The surface this binder covers on its target, a monooxygenase, is a run of beta strands and the helices beside them, where hydrophobic side chains lie among charged and polar ones. The binder is an antibody Fv, and residues are numbered sequentially along each chain shown, not by an antibody scheme. All structures and binding effects here are predicted by computation, and none has been measured.

Target sequence: MSVEDTPDASEITFVNRFTVHAEPEEFERVFADTAAFMTRQPGFVQHTLVRHAVKPDSYVNIARWRSEADLQLAVRQPEFQAHAAVLRTVSTSEPNVYRPVQERVSGGDGPGGR

Starting design: VH: QVQLQESGPGLVKPSETLSLTCTVSGFYLGFHDIHWVRQAPGKGLEWLGVIAFFENEKYNTPFTSRLTISVDTSKNQFSLKLSSVTAADTAVYYCAREQDGALAHWGQGTLVTVSS VL: EIVLTQSPDFQSVTPKEKVTITCRASQSVRSFRHWYQQKPDQSPKLLIKHADERVSGIPSRFSGSGSGTDFTLTINSLEAEDAATYYCQQNKLMLVTFGQGTKLEIK

Q: Trial 1 makes heavy-chain G101Y in CDR-H3, where the glycine only grazes target T92 and S93. Would ordering it be expected to give me a better binder than the starting design?

A: No, it is predicted to be a far worse binder. The variant cannot be placed reliably on the target, so there are no new contacts to read. A likely reason is that the loop lies too close to the target strand to accommodate a larger residue. The starting design remains the running best.

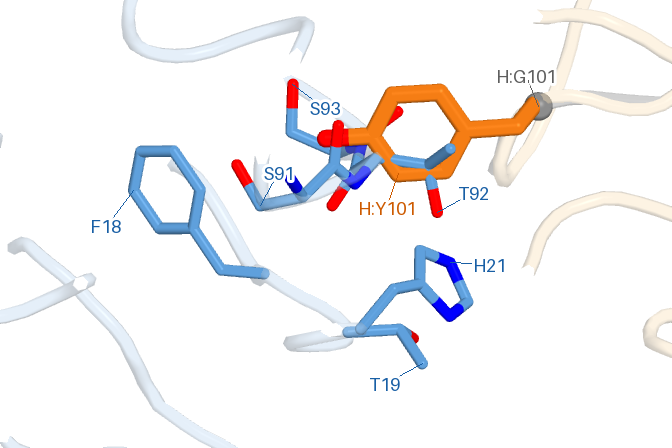
Heavy-chain G101Y is laid onto the earlier pose near target T19, H21, T92 and S93, with the old residue gray, the new one orange and the target blue. Each close-up shows one of several predicted models, with close polar atoms joined by dashes; some don't hold up in repeat predictions, and the text doesn't count them.

Q: Trial 2 makes heavy-chain Y28R in CDR-H1. The tyrosine hydrogen-bonds to target E68 and rests against E68 and V97. What is the predicted binding outcome?

A: An improvement, and Y28R joins the running best. The arginine forms a salt bridge with target E68. Pairing with that acid probably outweighs both the lost ring packing and the nearby positive charge of target R99.

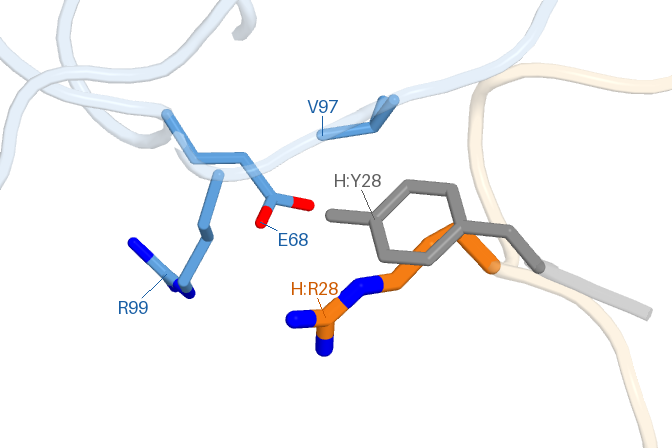
Heavy-chain Y28R is shown with target E68, V97 and R99.

Q: Trial 3 combines heavy-chain N56A in CDR-H2 with light-chain M94N in CDR-L3. The old residues lie against target Q81 and R88, respectively. Is the variant predicted to outperform the running best at binding?

A: No, they perform alike in the prediction, and neither substitution is kept. The alanine lets go of target Q81, while the new asparagine stays against target R88 and hydrogen-bonds to it. Heavy-chain E98 gains a salt bridge with R88, and heavy-chain F53 loses target F80. These changes may be minor, or they may cancel.

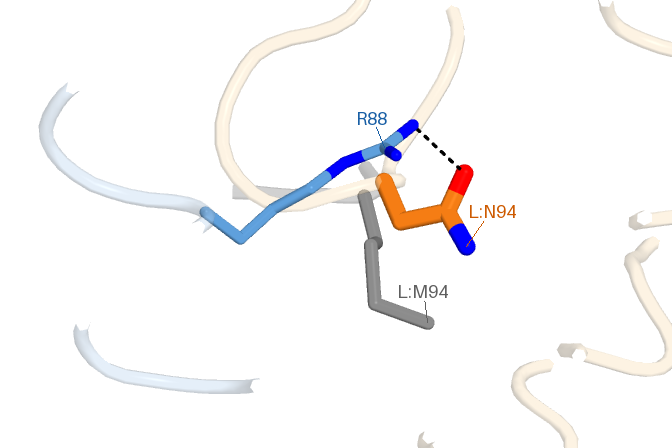
Light-chain M94N is shown beside target R88.

Q: Trial 4 makes light-chain F32I in CDR-L1, where the phenylalanine contacts target H21 and T92. Does it impair predicted binding?

A: Yes, modelled binding is impaired, so the phenylalanine stays. Isoleucine retains target T92 but loses H21, and light-chain S31 loses its hydrogen bond to H21, among other shifts. The short, beta-branched side chain seems less able to cover the target's histidine ring.

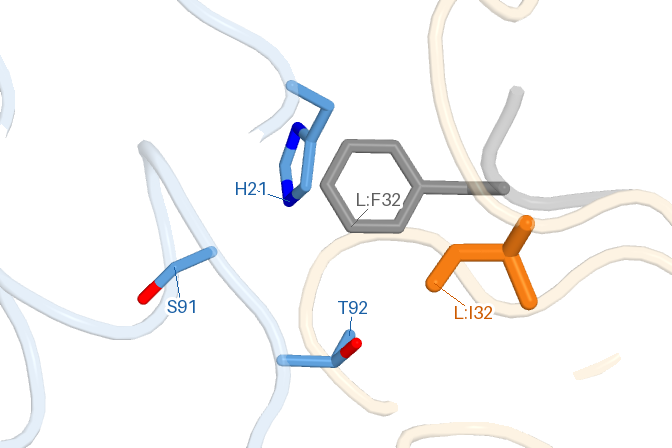
Light-chain F32I is shown with target H21, S91 and T92.

Q: Trial 5 makes heavy-chain A52F/F54Y in CDR-H2. The alanine scarcely reaches target R88, and the phenylalanine sits against target V75. Should I prioritize this pair when choosing which binders to make?

A: Yes, predicted binding rises, and both substitutions enter the running best. Heavy-chain F52 lies against target R88, while heavy-chain Y54 contacts target F80, Q81 and A84 and hydrogen-bonds to R88. An aromatic face and a hydroxyl both suit an arginine, which may explain the gain, though this trial cannot divide the credit.

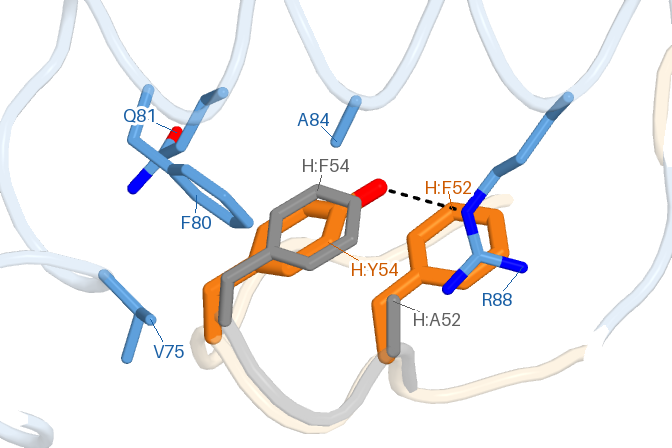
Heavy-chain A52F/F54Y is shown with target V75, F80, Q81, A84 and R88.

Q: Trial 6 makes heavy-chain F53Q in CDR-H2, where the ring nestles against target V75 and F80. Would ordering it be expected to give me a better binder than I have now?

A: No, the prediction is a worse binder, and it is set aside. Glutamine leaves those residues and only brushes target R88 and P95, while heavy-chain F31 loses its contact with P95. A polar amide is probably a poor replacement for a large ring on this hydrophobic patch.

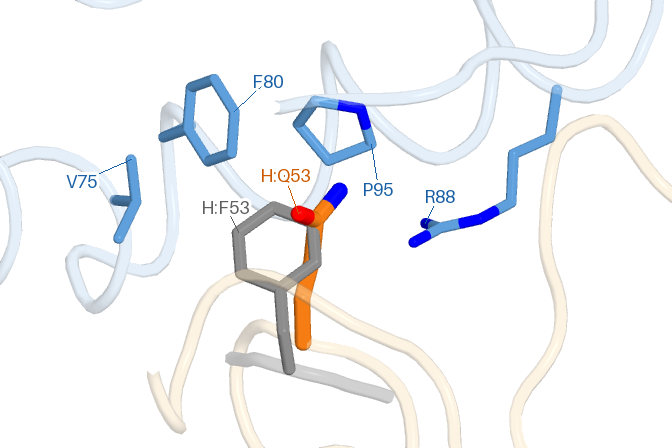
Heavy-chain F53Q is shown with target V75, F80, R88 and P95.

Q: Trial 7 pairs heavy-chain F53Y with light-chain M94Q. The phenylalanine contacts target V75 and F80, and the methionine lies along target R88. What is the computed binding outcome?

A: No meaningful shift, so the running best stands. Tyrosine keeps the contact with target V75, though not F80, and glutamine still lies along R88. Each replacement seems to preserve enough of the old shape to do a similar job.

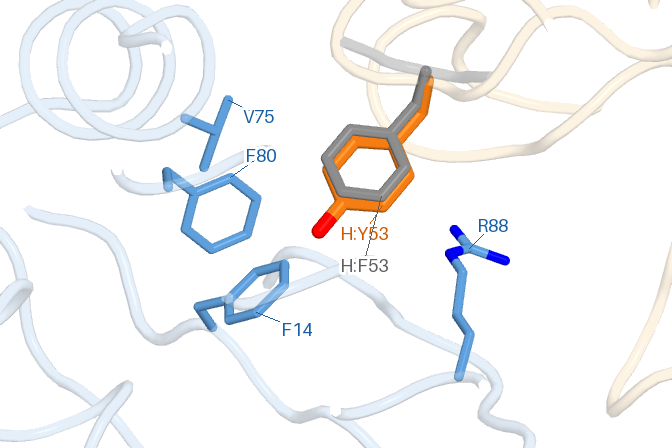
Heavy-chain F53Y is shown with target F14, V75, F80 and R88.

Q: Trial 8 pairs heavy-chain F53H with light-chain N91S in CDR-L3. The phenylalanine rests on target V75 and F80, and the asparagine just skims target T92. Does this variant outperform the running best in modelled binding?

A: No, it is predicted to underperform by a wide margin and is dropped. Neither new residue holds a stable target contact, although heavy-chain E98 gains a salt bridge with target R88. Histidine may be too small and polar for the hydrophobic patch, but the light-chain substitution could share the blame.

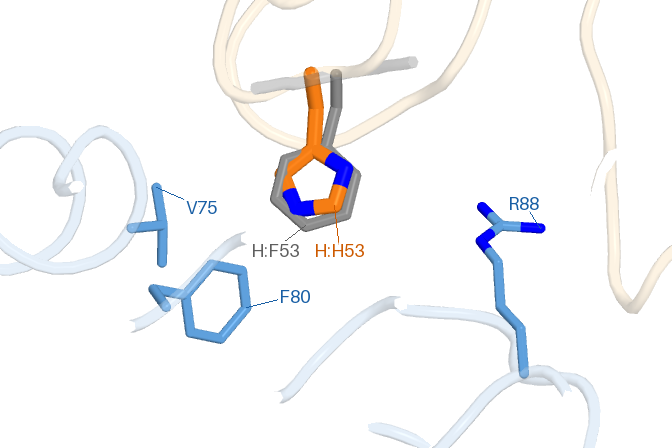
Heavy-chain F53H is shown with target V75, F80 and R88.

Q: Trial 9 makes heavy-chain F52V, replacing the ring that lies against target R88. Is it expected to impair binding?

A: Yes, predicted binding is impaired, and the phenylalanine is retained. Valine hardly reaches target R88, and heavy-chain F31 loses target P95. Because this substitution is made alone, it suggests that the ring at heavy-chain 52 matters in its own right, probably by offering the arginine a broad face that alanine and valine lack.

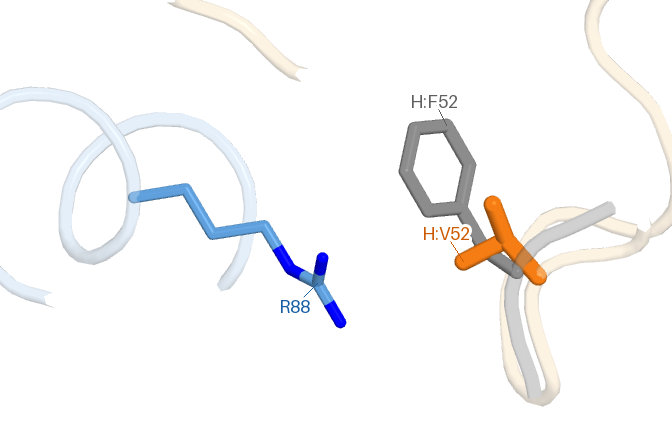
Heavy-chain F52V is shown beside target R88.

Q: Trial 10 makes heavy-chain Y54F/D100N. The tyrosine contacts target F80, Q81 and A84 and hydrogen-bonds to R88. The aspartate, in CDR-H3, hydrogen-bonds to target T19 and T92, and through its backbone to T92 and S93. Should I prioritize this variant?

A: No, deprioritize it, as predicted binding falls. Phenylalanine keeps the helix packing and touches target R88 but cannot hydrogen-bond to it. Asparagine preserves the aspartate's hydrogen bonds, while light-chain H50 loses target H21 and T92. The cost could come from the missing hydroxyl, the missing negative charge or both.

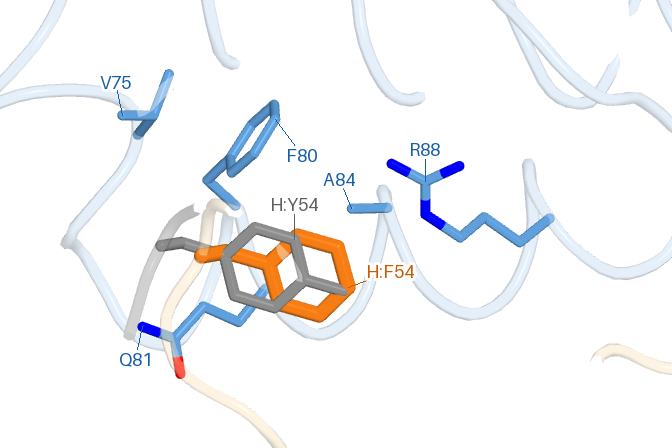
Heavy-chain Y54F is shown with target V75, F80, Q81, A84 and R88.

Q: Trial 11 combines heavy-chain E98Y in CDR-H3 with light-chain F32Y. The glutamate has only glancing contact with target R88, and the phenylalanine covers target H21 and T92. Would ordering it give me a better predicted binder?

A: No, a far worse one in the prediction, so neither substitution is kept. The binder shifts on the target, with heavy-chain Y98 against target E94 and light-chain Y32 against target T19 and T92 but off H21. Heavy-chain D33 loses its salt bridge with target R88. Added bulk may force the move, but neither tyrosine can be singled out.

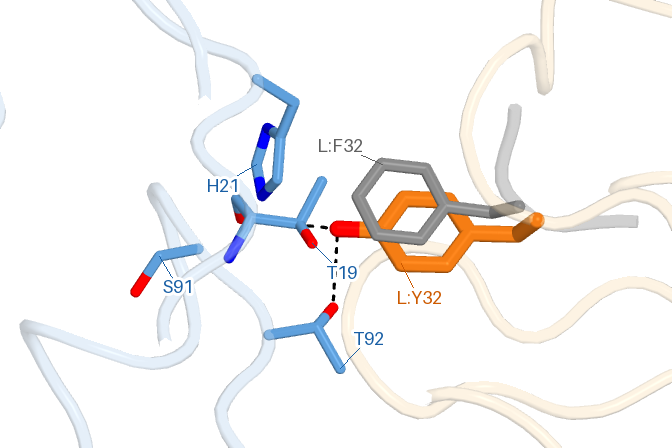
Light-chain F32Y is shown with target T19, H21, S91 and T92, with the old binder laid onto the new pose.

Q: Trial 12 makes heavy-chain Y54L/G101T. The tyrosine lies on target F80, Q81 and A84 and hydrogen-bonds to R88, while the glycine grazes target T92 and S93. What is the predicted binding outcome?

A: A large reduction, leaving the running best unchanged. No dependable bound arrangement emerges, so contacts cannot explain it. The parallel with G101Y suggests that heavy-chain 101 needs glycine's small size or backbone freedom, though losing the tyrosine may also hurt.

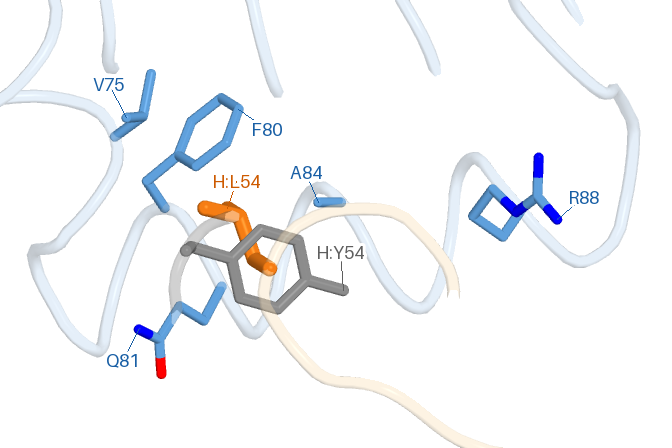
Heavy-chain Y54L is shown with target V75, F80, Q81, A84 and R88.

Q: Trial 13 makes heavy-chain G30F/F53Q. The glycine, in CDR-H1, hydrogen-bonds through its backbone to target Q72, and the phenylalanine contacts target V75 and F80. Is this variant expected to outperform the running best at binding?

A: No, it underperforms in the prediction and is set aside. The new ring settles against target Q72, V75 and R76, while glutamine again only brushes R88 and P95. F53Q also fares worse alone, so the added packing apparently fails to make up for it.

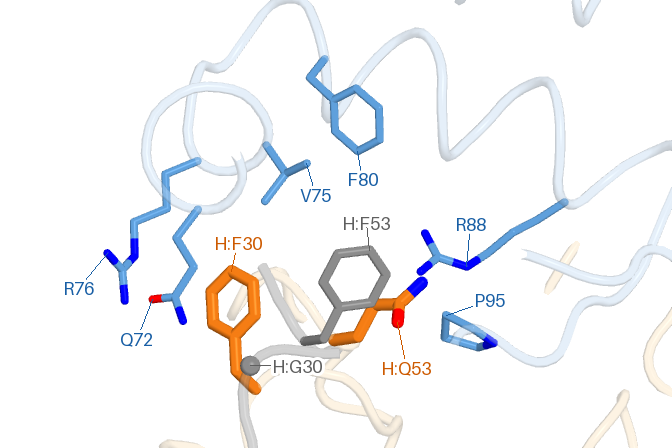
Heavy-chain G30F/F53Q is shown with target Q72, V75, R76, F80, R88 and P95.

Q: Trial 14 makes heavy-chain F31Y/Q99R. The phenylalanine, in CDR-H1, sits among target F14, E68, L71, Q72, P95 and V97, and the glutamine, in CDR-H3, leans on target E94. Does the pair impair predicted binding?

A: No, it improves modelled binding, and both substitutions join the running best. Tyrosine keeps much of the packing and adds hydrogen bonds to target E68 and Q72. Arginine lies against target E94 and P95, forms a salt bridge with E94, and hydrogen-bonds to N96 and the P95 backbone. Both appear to satisfy nearby polar groups, but their separate contributions are unknown.

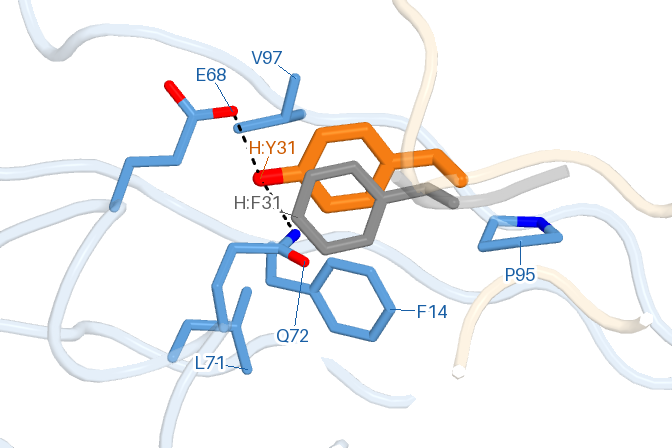
Heavy-chain F31Y is shown with target F14, E68, L71, Q72, P95 and V97.

Q: Trial 15 makes heavy-chain N56D, where the asparagine now only skims target Q81. Should I prioritize it?

A: There is no particular reason to, since predicted binding is about the same, and it is not kept. Aspartate touches target Q81 just as lightly. The position probably lies too near the edge of the interface for the charge to matter.

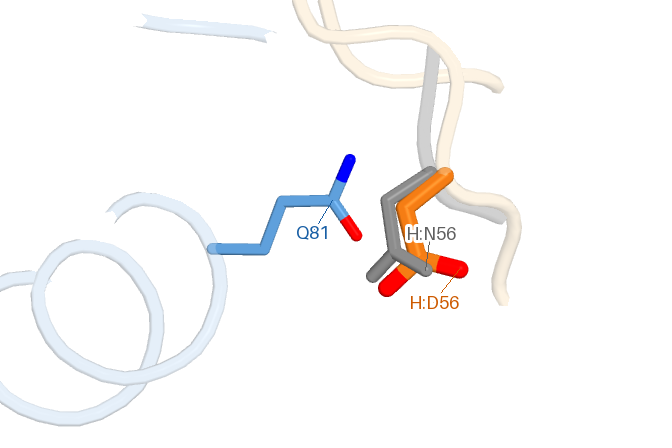
Heavy-chain N56D is shown beside target Q81.

Q: Trial 16 combines heavy-chain N56D with light-chain F32L. The asparagine grazes target Q81, and the phenylalanine contacts target H21 and T92. Would ordering it be expected to give me a better binder?

A: No, the prediction is an equivalent binder, so the running best stands. Aspartate has no lasting target contact, and leucine keeps target H21 while giving up T92. Isoleucine does the reverse and fares worse, and both variants lose the light-chain S31 hydrogen bond. This points to packing against H21 as the more valuable contact, although the two trials start from different designs.

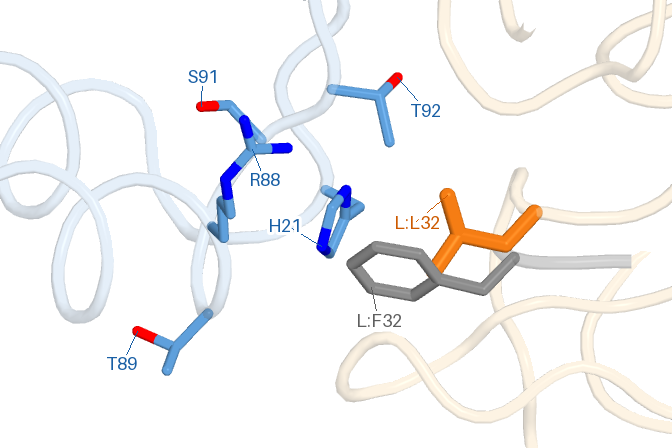
Light-chain F32L is shown with target H21, R88, T89, S91 and T92.

Q: Trial 17 makes heavy-chain H32R in CDR-H1, where the histidine makes only faint contact with target P95. What is the computed binding outcome?

A: A large reduction, and the histidine stays. Arginine finds no stable partner on the target. Heavy-chain F53 trades target V75 and F80 for P95, and heavy-chain Y54 loses a backbone hydrogen bond to target Q81. The long, charged side chain probably does its harm indirectly, by disturbing CDR-H2.

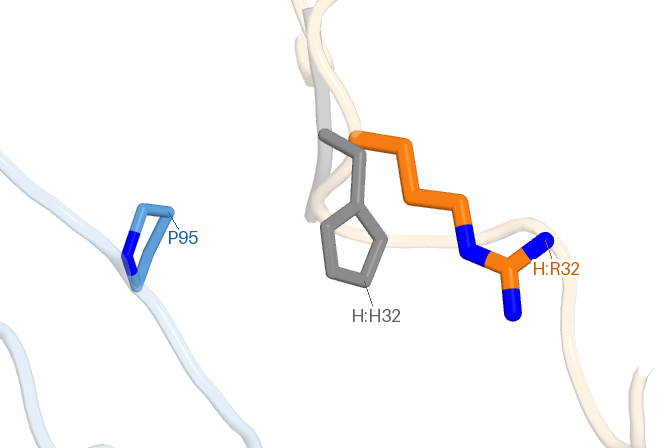
Heavy-chain H32R is shown near target P95.

The overall best design comes from trial 14 and carries heavy-chain Y28R/F31Y/A52F/F54Y/Q99R with an unchanged light chain. It is predicted to bind far better than the starting design, and its interface is modelled with confidence.

Final design: VH: QVQLQESGPGLVKPSETLSLTCTVSGFRLGYHDIHWVRQAPGKGLEWLGVIFFYENEKYNTPFTSRLTISVDTSKNQFSLKLSSVTAADTAVYYCARERDGALAHWGQGTLVTVSS VL: EIVLTQSPDFQSVTPKEKVTITCRASQSVRSFRHWYQQKPDQSPKLLIKHADERVSGIPSRFSGSGSGTDFTLTINSLEAEDAATYYCQQNKLMLVTFGQGTKLEIK

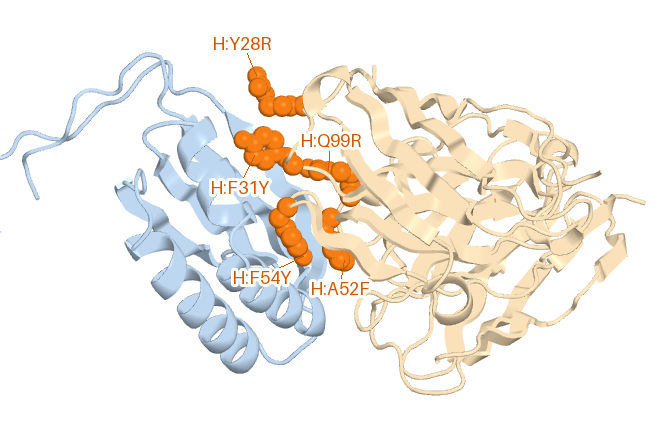
The whole final complex is shown with the target pale blue, the binder pale orange and the side chains that differ from the start as orange spheres.

For this target, the predictions favor aromatic packing flanked by matched charges. On the heavy chain, that means tyrosine at 31 to meet both target F14, L71 and V97 and the polar E68 and Q72, phenylalanine at 52 against target R88, phenylalanine or tyrosine at 53 against target V75, and tyrosine at 54 along target F80 to R88. Heavy-chain arginines at 28 and 99 pair with target E68 and E94, while heavy-chain D33 and E55 pair with target R88 and R76, and heavy-chain D100 hydrogen-bonds to the strands. Of these, only heavy-chain 28, 52 and 53 are tested singly. Light-chain 32 appears to need a hydrophobic side chain that reaches target H21, such as phenylalanine or leucine, whereas heavy-chain 56 and light-chain 94 tolerate the substitutions tried.

The predictions argue against glutamine or histidine at heavy-chain 53, a small side chain at heavy-chain 52 and isoleucine at light-chain 32. They also caution against enlarging heavy-chain H32, E98 or G101. These residues hardly contact the target, yet every variant that replaces one, alone or with another substitution, is predicted to bind far worse.